# An antibody meets a ribonuclease P protein

A phenylalanine hangs from the very end of our target, the protein component of Helicobacter ribonuclease P. This aromatic tail shares a binding site with a strand and a helix that both mix hydrophobic and positively charged side chains. The binder is an antibody Fv. All structures and effects on binding here are a model's predictions, not measurements.

Target: MQSLKTKQDFDFVYKRGKRIYAKSFLIYVLKNQKQETFLGLSVSKKIGIACRRNQIKRRFRAICHLHQNKLQSLSLIIVPKIEILASSFSDLENDFLKCIKFFSKQQDF

Starting design: VH: QVQLQESGPGLVKPSETLSLTCTVSGFSISSDDWHWVRQAPGKGLEWLGVIKYNGKTKYNTPFTSRLTISVDTSKNQFSLKLSSVTAADTAVYYCAREEAYSFDHWGQGTLVTVSS VL: EIVLTQSPDFQSVTPKEKVTITCRASQSLEAGLHWYQQKPDQSPKLLIKHVSFLASGIPSRFSGSGSGTDFTLTINSLEAEDAATYYCQQSDSYPWTFGQGTKLEIK

Folding the sequences together gives this model.
């Protein structure tokens, strides 16, 4: 699992990725051709102070690591909403997996 | 602001090909997925098919042998061809933009009547 | 193919009342359930996407809920301009399908 690094990498996923709305975050999902998972985390300063934002980032990195066998060849951007401050790790994990499963069902072309 | 406009003949003879064009303005057609939906007079909405940003298509089961959706990026248009039409194909035809797996923008619709 | 069945087919309602429309899917849906409003001689308009998310510009009196096979559109204090036909739509799997519609009229 690797991070999205450049503005160009983020812009490509924003433009080409499918948007899926969850209770406490928005996720962009794109099938890539690199046999690798790429993760971007876009956490607004409106969410909270730096330590809170870093905690949120660590939670999503942990979720993606735990389920990386389901994320093969996906490029992801996760954009948390303010509601995430009231969400448990289990809530985020369940919602994340629903988004991935939903996306995967659409890839039968 | 994204705007969609359907165009084409309003009357088509049975057994002929229904052909419609959707002109997209305010956005590039090559960055999204584009759909056709129809509605027979007094009836509900029926999904016909999609052309994805990568050129791949998917059609609703009854139309797989008769329907072609294509894109012309130079004109910022996508089109519908439905062959071997009958009176059952009389409907208002809508083009629609997909955003987040739903239809956030629709054309005004164009009535196509199939009659001798 | 996933069949969507709406209830009721038709409802005549007094302004300011709460209106509930249901949509039942023939198979469990993950996230791809959306609602549209269509007024006479107009194109459909997206109201709610992904079960519960209001589309841009939609009044807060509209809400959506549900999971699995059972979904609900609620209008909390009906306005006269809400007289229309309402459709649910699924995008959970191809072919994408619509419910048969629910027509709301004002008494």
């Amino acid at each position: 699992m690797q991070s999205l690094k450049t503005k160009q990498d983020f812009d490509f996923v924003y433009k080409r990725g499918k948007r899926i709305y969850a209770k406490s975050f928005l996720i962009y999902v794109l099938k890539n051709q690199k046999q690798e998972t790429f993760l971007g985390l876009s956490v607004s300063k409106k969410i909270g102070i730096a330590c809170r934002r870093n905690q949120i980032k660590r939670r999503f990195r942990a979720i993606c690591h735990l389920h990386q066998n389901k994320l093969q060849s996906l490029s992801l951007i996760i954009v948390p909403k303010i509601e995430i401050l009231a969400s448990s790790f289990s809530d985020l994990e369940n919602d994340f997996l629903k988004c991935i499963k939903f996306f995967s069902k659409q890839q039968d072309f | 602001q994204v705007q969609l406009q359907e165009s084409g003949p309003g009357l088509v003879k049975p057994s002929e090909t229904l052909s419609l064009t959707c002109t997209v303005s305010g956005f590039s057609i090559s960055s999204d997925d584009w759909h056709w939906v129809r509605q027979a007079p007094g009836k509900g909405l029926e999904w016909l098919g999609v052309i994805k940003y990568n050129g791949k298509t998917k059609y609703n089961t009854p139309f797989t042998s008769r329907l072609t959706i294509s894109v012309d990026t130079s004109k910022n248009q996508f089109s519908l061809k439905l062959s071997s039409v009958t009176a059952a194909d009389t409907a208002v035809y809508y083009c629609a933009r997909e955003e987040a797996y739903s239809f956030d923008h629709w054309g005004q619709g164009t009535l196509v009547t199939v009659s001798s | 193919e996933i069949v969507l069945t709406q209830s009721p087919d038709f409802q005549s309602v007094t302004p300011k009342e709460k209106v509930t429309i249901t949509c039942r899917a023939s198979q469990s849906l993950e996230a791809g359930l959306h609602w549209y409003q269509q007024k006479p001689d107009q194109s459909p308009k997206l109201l709610i996407k992904h079960v519960s998310f209001l589309a841009s510009g939609i009044p807060s009196r509209f809400s959506g809920s549900g999971s699995g096979t059972d979904f609900t559109l609620t209008i909390n204090s009906l306005e006269a301009e809400d007289a229309a036909t309402y459709y649910c739509q699924q995008s959970d799997s191809y072919p994408w399908t619509f419910g048969q519609g629910t027509k709301l009229e004002i008494k």

Numbering runs sequentially along each chain, without an antibody numbering scheme. Binder residues are labelled heavy-chain or light-chain; unlabelled ones, like that terminal Phe109, are the target's. Each round starts from the best design so far and is compared with it.

## The strand and the helix beside it

Q: In round 1, heavy-chain Y53D + Y101P replaces two tyrosines, the first resting on Arg16, the second among Lys18, Ile20, Phe102 and Gln106. Is the variant worse at binding?

A: Yes, it is predicted to be far worse, and is dropped. The model cannot place it reliably. Two aromatic surfaces vanish and proline may distort CDR-H3, though the blame cannot be divided.

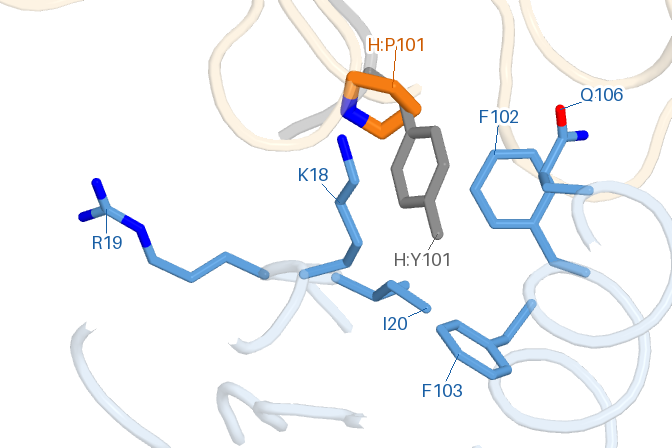
Heavy-chain Y101P overlaid on the earlier pose near Lys18, Ile20 and Phe102, with the old side chain gray, the new one orange and target residues blue. Here and below, any dashes link polar atoms that lie close in one sampled model; the discussion ignores those that don't recur across predictions.

Q: Round 2 pairs heavy-chain E99W + light-chain A31L. The glutamate forms a salt bridge with Arg19, and the alanine touches Phe102. Does this weaken the interaction?

A: No, the modelled interaction is essentially unaffected, so the starting design stays. Tryptophan lies against Arg19 without the salt bridge, while leucine adds Lys98 and Cys99 to its Phe102 contact. Extra packing may offset the lost charge pair.

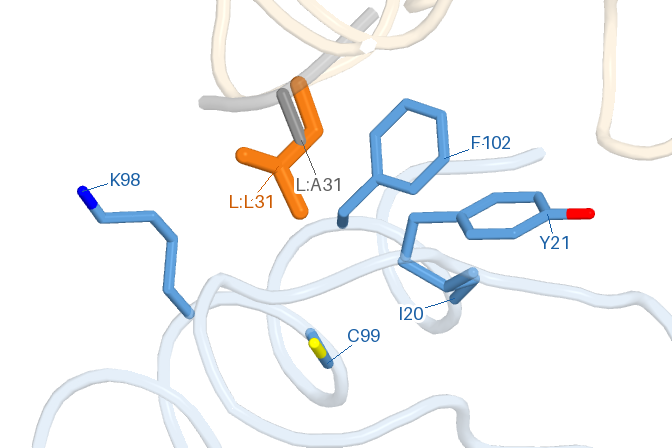
Light-chain A31L beside Lys98, Cys99 and Phe102.

Q: Round 3 brings heavy-chain E99Q + light-chain F53G, changing Arg19's salt-bridge partner and a ring lying against Tyr21 and Ala22. Keep, cut, or indifferent?

A: Indifferent; predicted binding is flat, and neither mutation is carried forward. Glutamine hydrogen-bonds to Arg19, while glycine makes no lasting contact. Apparently a neutral partner can serve Arg19, and the ring is dispensable here.

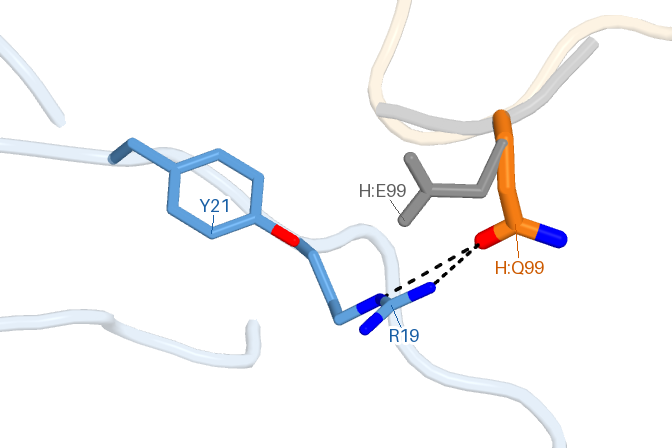
Heavy-chain E99Q with Arg19 and Tyr21.

## Around Phe102 and Gln106

Q: Round 4 tries heavy-chain Y101I + light-chain S91L. The tyrosine spans strand and helix, and the serine has a backbone hydrogen bond with Gln106. Will the target be bound less tightly?

A: Yes, less tightly in the prediction, so the pair is discarded. Isoleucine touches the same four residues and leucine retains the backbone bond. However, light-chain Asp92 loses its bond to Gln106, and light-chain Lys49 approaches the similarly charged Arg19. The branched replacements may fit awkwardly enough to disturb other contacts.

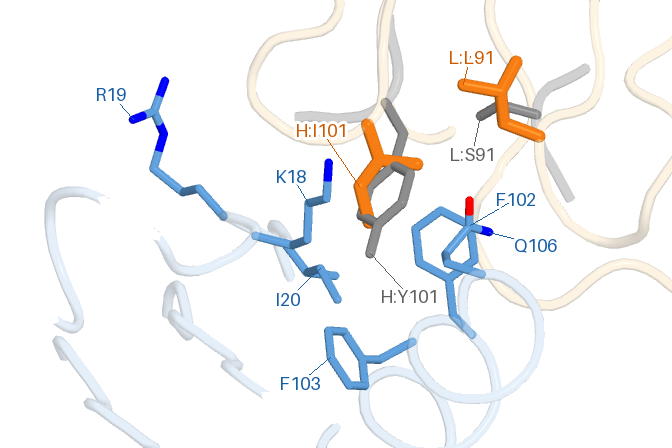
Heavy-chain Y101I + light-chain S91L among Lys18, Ile20, Phe102 and Gln106.

Q: In round 5, light-chain S93D + W96R alters two CDR-L3 residues that only graze Gln106. Is it an upgrade for binding?

A: Yes, it is a predicted upgrade and becomes the best design so far. Aspartate has no stable target contact, and arginine still just brushes Gln106. Heavy-chain Val50 now meets Phe109, but heavy-chain Glu98 loses its salt bridge to Lys18 and light-chain Lys49 its hydrogen bond to Tyr21. These contacts do not readily explain the gain.

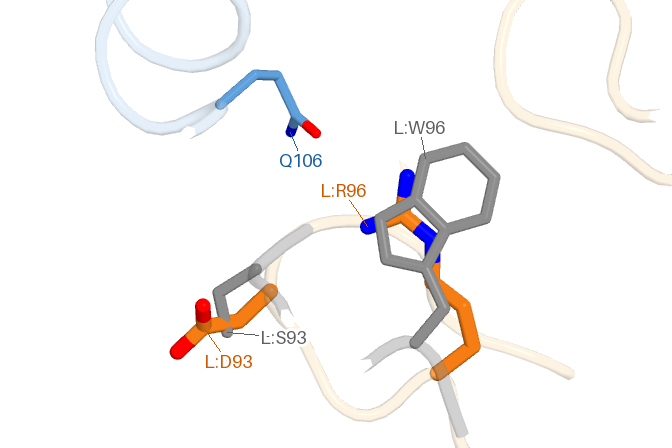
Light-chain S93D + W96R near Gln106.

Q: Round 6 makes light-chain A31W + S91A, at the alanine touching Phe102 and the serine bonded to Gln106. Is this variant worse at binding than the best design so far?

A: Yes, it is computed to be far worse, and is set aside. Tryptophan reaches Tyr21, Ala22, Lys98, Cys99 and Phe102, and alanine preserves the backbone bond. Yet light-chain Glu30 loses its salt bridge to Lys101, and heavy-chain Val50 leaves Phe109. The bulky ring may win its contacts by displacing others.

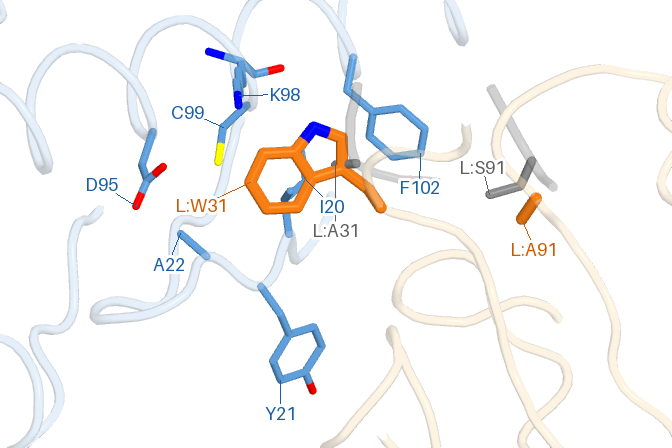
Light-chain A31W + S91A with Tyr21, Lys98, Cys99 and Phe102.

Q: Round 7 combines heavy-chain Y101L + light-chain D92E. The tyrosine contacts Lys18, Ile20, Phe102 and Gln106; the aspartate touches Phe102, pairs with Lys105 and has a backbone bond with Gln106. Does this weaken the interaction?

A: Yes, it weakens the predicted interaction and is not adopted. Leucine misses Ile20, and glutamate touches Lys105 without a salt bridge. New contacts elsewhere, including heavy-chain Lys58 to Gln107, do not compensate. Leucine may be a poor substitute for a flat ring, though either mutation could contribute.

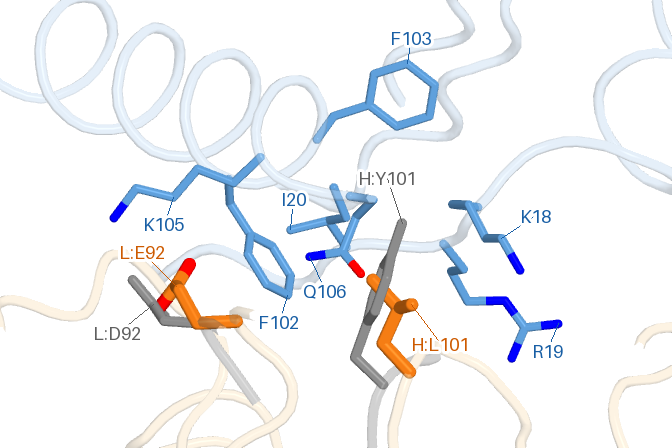
Heavy-chain Y101L + light-chain D92E with Ile20, Phe102, Lys105 and Gln106.

Q: Round 8 offers heavy-chain Y101L + light-chain E30D, changing the same tyrosine and a glutamate that touches Phe102 and forms a salt bridge with Lys101. What is the call: keep, cut, or indifferent?

A: Cut; predicted binding worsens sharply. No trustworthy pose emerges, so there are no contacts to read. Shortening the acid may strain its reach to Lys101, compounding the loss of the ring.

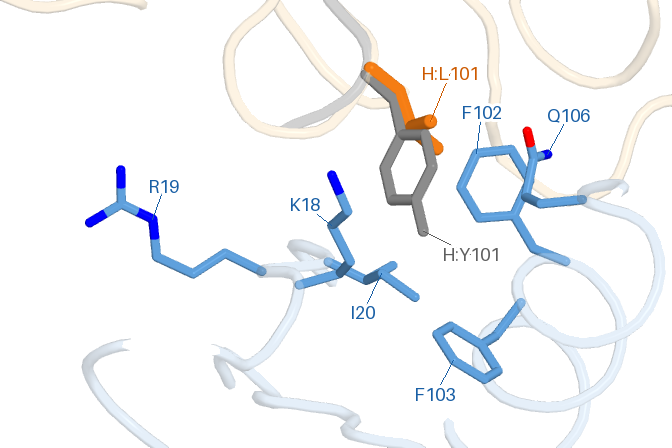
Heavy-chain Y101L overlaid on the earlier pose beside Lys18, Ile20 and Phe102.

## The tail and the end of the helix

Q: Round 9 introduces heavy-chain K56M + Y101Q. The lysine lies against Phe109 and hydrogen-bonds to its backbone, while the tyrosine spans Ile20 and Phe102. Will the target be held less tightly?

A: Yes, far less tightly by prediction, and both mutations are dropped. The complex is too uncertain to interpret. Methionine cannot donate lysine's hydrogen bond, and polar glutamine probably suits the hydrophobic patch poorly.

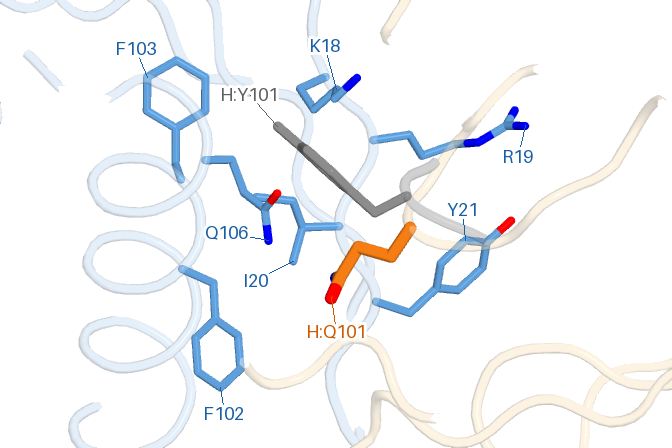
Heavy-chain Y101Q with Lys18, Ile20, Phe102 and Gln106.

Q: Round 10 tests heavy-chain K56R + light-chain D92E, preserving the charges of the lysine on Phe109 and the aspartate paired with Lys105. Is it an upgrade?

A: Yes, it is a modelled upgrade, and both mutations carry forward. Arginine rests on Phe109, without the hydrogen bond in this structure. Glutamate keeps the aspartate's contacts and adds packing against Lys105, which also gains a backbone hydrogen bond with light-chain Ser28. The longer acid may fit the helix end better, but its presence in round 7 shows that it guarantees no gain.

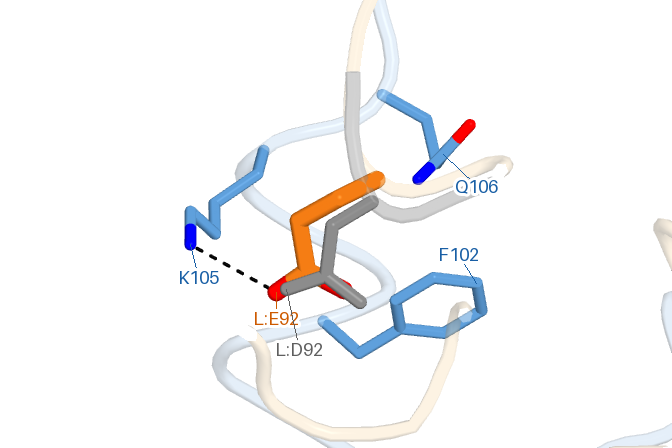
Light-chain D92E beside Phe102, Lys105 and Gln106.

## From Tyr21 across to Lys105

Q: In round 11, light-chain K49A + R96K changes a framework lysine against Tyr21 and the arginine skimming Gln106. Is the variant worse at binding?

A: No, it is predicted to be equivalent, and the best design so far stands. Alanine loses touch with Tyr21, while the new lysine stays marginal at Gln106. Neither original contact seems to contribute much.

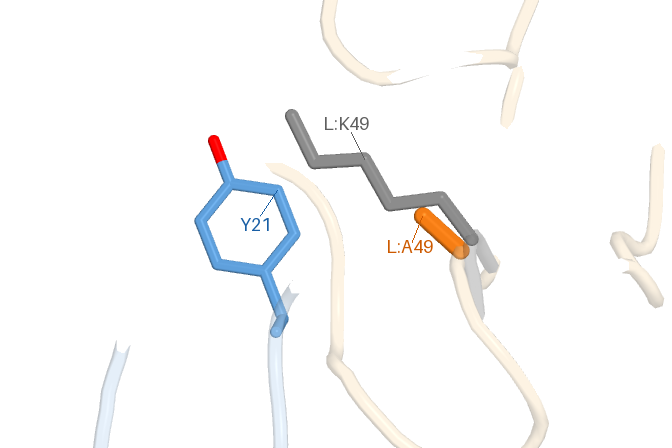
Light-chain K49A next to Tyr21.

Q: Round 12 applies heavy-chain R56A + light-chain E92P. The arginine sits on Phe109, and the glutamate engages Phe102, Lys105 and Gln106. Does this weaken the interaction?

A: Yes, it greatly weakens the computed interaction and is discarded. The model finds no dependable arrangement. Alanine probably gives up packing at the tail, while proline removes a charge and may bend the backbone that meets Gln106.

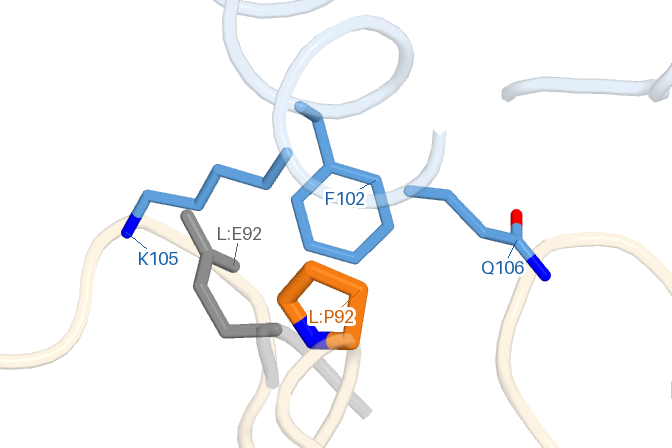
Light-chain E92P with Phe102, Lys105 and Gln106.

Q: Round 13 shortens two acids through heavy-chain E98D + light-chain E92D. The first hardly reaches Lys18; the second contacts Phe102, Lys105 and Gln106. Keep, cut, or indifferent?

A: Cut; binding is expected to worsen. Heavy-chain Asp98 has no persistent contact. Light-chain Asp92 retains the salt bridge but loses its packing on Lys105 and bond with Gln106, and light-chain Ser28 lets go of Lys105. This partly reverses round 10, suggesting that reach matters, although the heavy-chain mutation may share the blame.

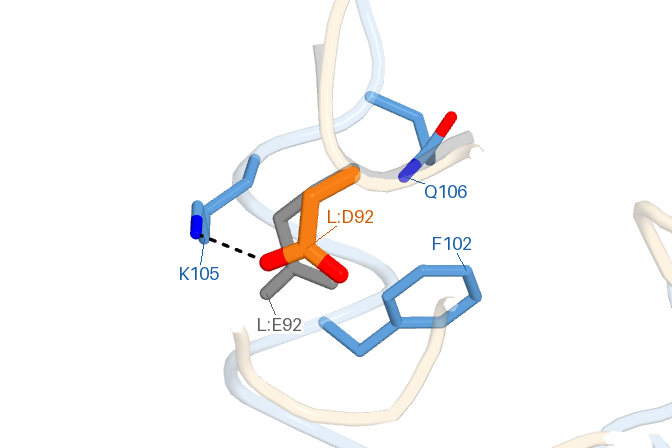
Light-chain E92D near Phe102, Lys105 and Gln106.

## The aromatic residues of the site

Q: Round 14 makes heavy-chain K52L + Y101F. The lysine touches Phe109 but sits near the positive Lys18; the tyrosine contacts Lys18, Ile20, Phe102 and Gln106. Will the target be bound less tightly?

A: Yes, much less tightly in the model, so neither is kept. Phenylalanine retains all four neighbours, but leucine makes no steady contact and the binder shifts, with heavy-chain Val50 and heavy-chain Lys58 also leaving Phe109. Losing hold of the tail may outweigh any relief from charge repulsion, though the missing hydroxyl could matter too.

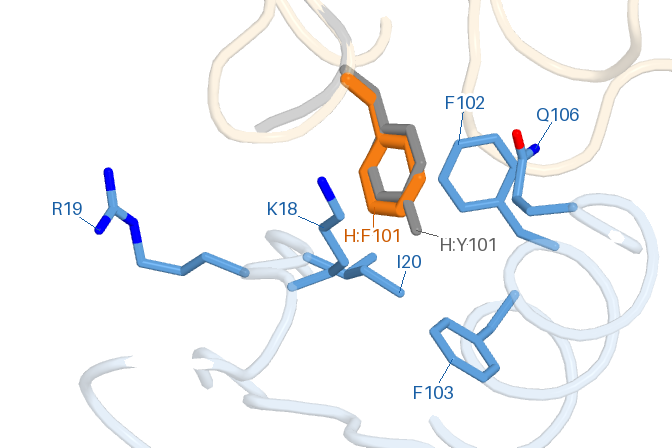
Heavy-chain Y101F among Lys18, Ile20, Phe102 and Gln106.

Q: Round 15 joins heavy-chain S31D + light-chain F53H. The serine has no regular target contact, and the phenylalanine leans on Tyr21 and Lys81. Is this an upgrade for binding?

A: Yes, it is a predicted upgrade, giving a new best design so far. Histidine stays against Tyr21 and hydrogen-bonds to Lys81, plausibly suiting both an aromatic and a polar neighbour. The aspartate makes no firm contact but may help by attracting this positively charged target from a distance.

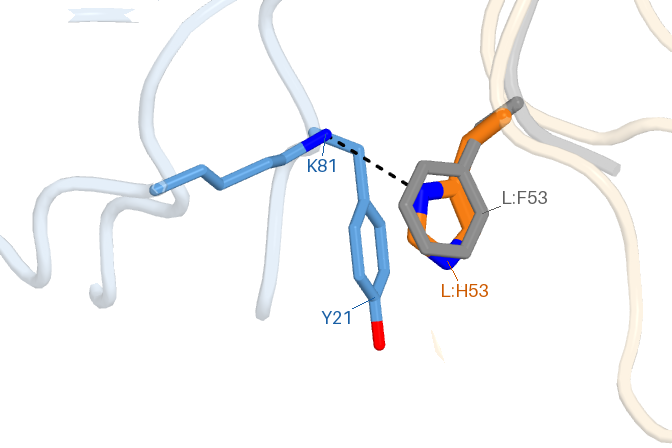
Light-chain F53H with Tyr21 and Lys81.

Q: In round 16, heavy-chain R56W + light-chain E92L replaces the arginine, now both packed and hydrogen-bonded to Phe109, and the glutamate paired with Lys105. Is the variant worse at binding?

A: Yes, it is predicted to be far worse, and is rejected. The binder adopts a different pose, with tryptophan meeting Ser90, Asp91 and Asn94, and leucine only brushing Tyr21. The two charged residues probably helped to set the earlier orientation.

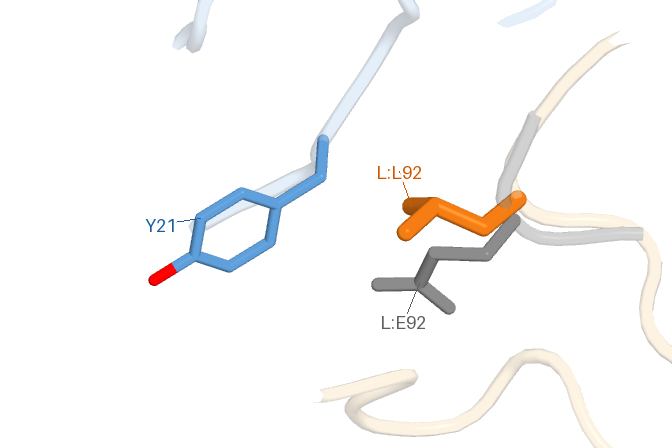
Light-chain E92L near Tyr21, with the earlier binder overlaid on the variant's pose.

## The whole interface

The round 15 design is the overall best, with a confidently modelled interface and far better predicted binding than the start. It carries heavy-chain S31D + K56R and light-chain F53H + D92E + S93D + W96R.

Final design: VH: QVQLQESGPGLVKPSETLSLTCTVSGFSISDDDWHWVRQAPGKGLEWLGVIKYNGRTKYNTPFTSRLTISVDTSKNQFSLKLSSVTAADTAVYYCAREEAYSFDHWGQGTLVTVSS VL: EIVLTQSPDFQSVTPKEKVTITCRASQSLEAGLHWYQQKPDQSPKLLIKHVSHLASGIPSRFSGSGSGTDFTLTINSLEAEDAATYYCQQSEDYPRTFGQGTKLEIK

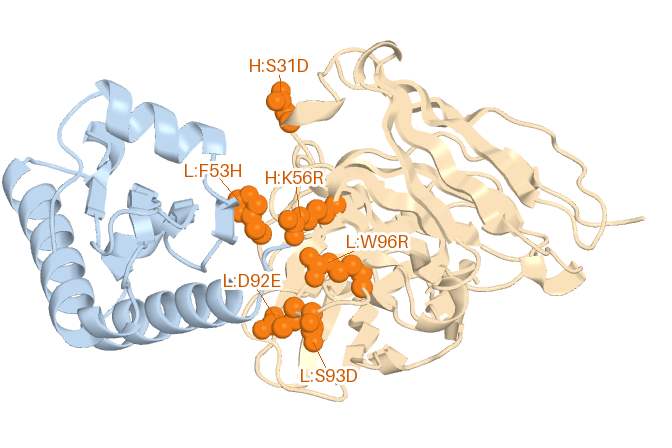
The final complex, with the target pale blue, the binder pale orange and side chains that differ from the start as orange spheres.

Because mutations always come in pairs, preferences at single positions are inferences. At the centre, the predictions favor heavy-chain Tyr101 against Lys18, Ile20, Phe102 and Gln106: every variant replacing it fares worse. Along the helix they favor long acids, light-chain Glu30 for Lys101 and light-chain Glu92 for Lys105. At the tail they favor long, basic side chains at heavy-chain positions 52, 56 and 58, which pack around Phe109 and may complement its terminal carboxylate.

On the strand side, heavy-chain Asp33 pairs with Lys18, and a polar ring at light-chain position 53 appears to suit Tyr21 and Lys81. Heavy-chain position 99 and light-chain position 49 look more forgiving.

The predictions argue against prolines at the central contacts, hydrophobic replacements for the charges facing Lys105 and Phe109, and tryptophan at light-chain position 31, where leucine seems tolerated. They favor a binder that holds strand, helix and tail together over one that gains contacts in one spot at the expense of the rest.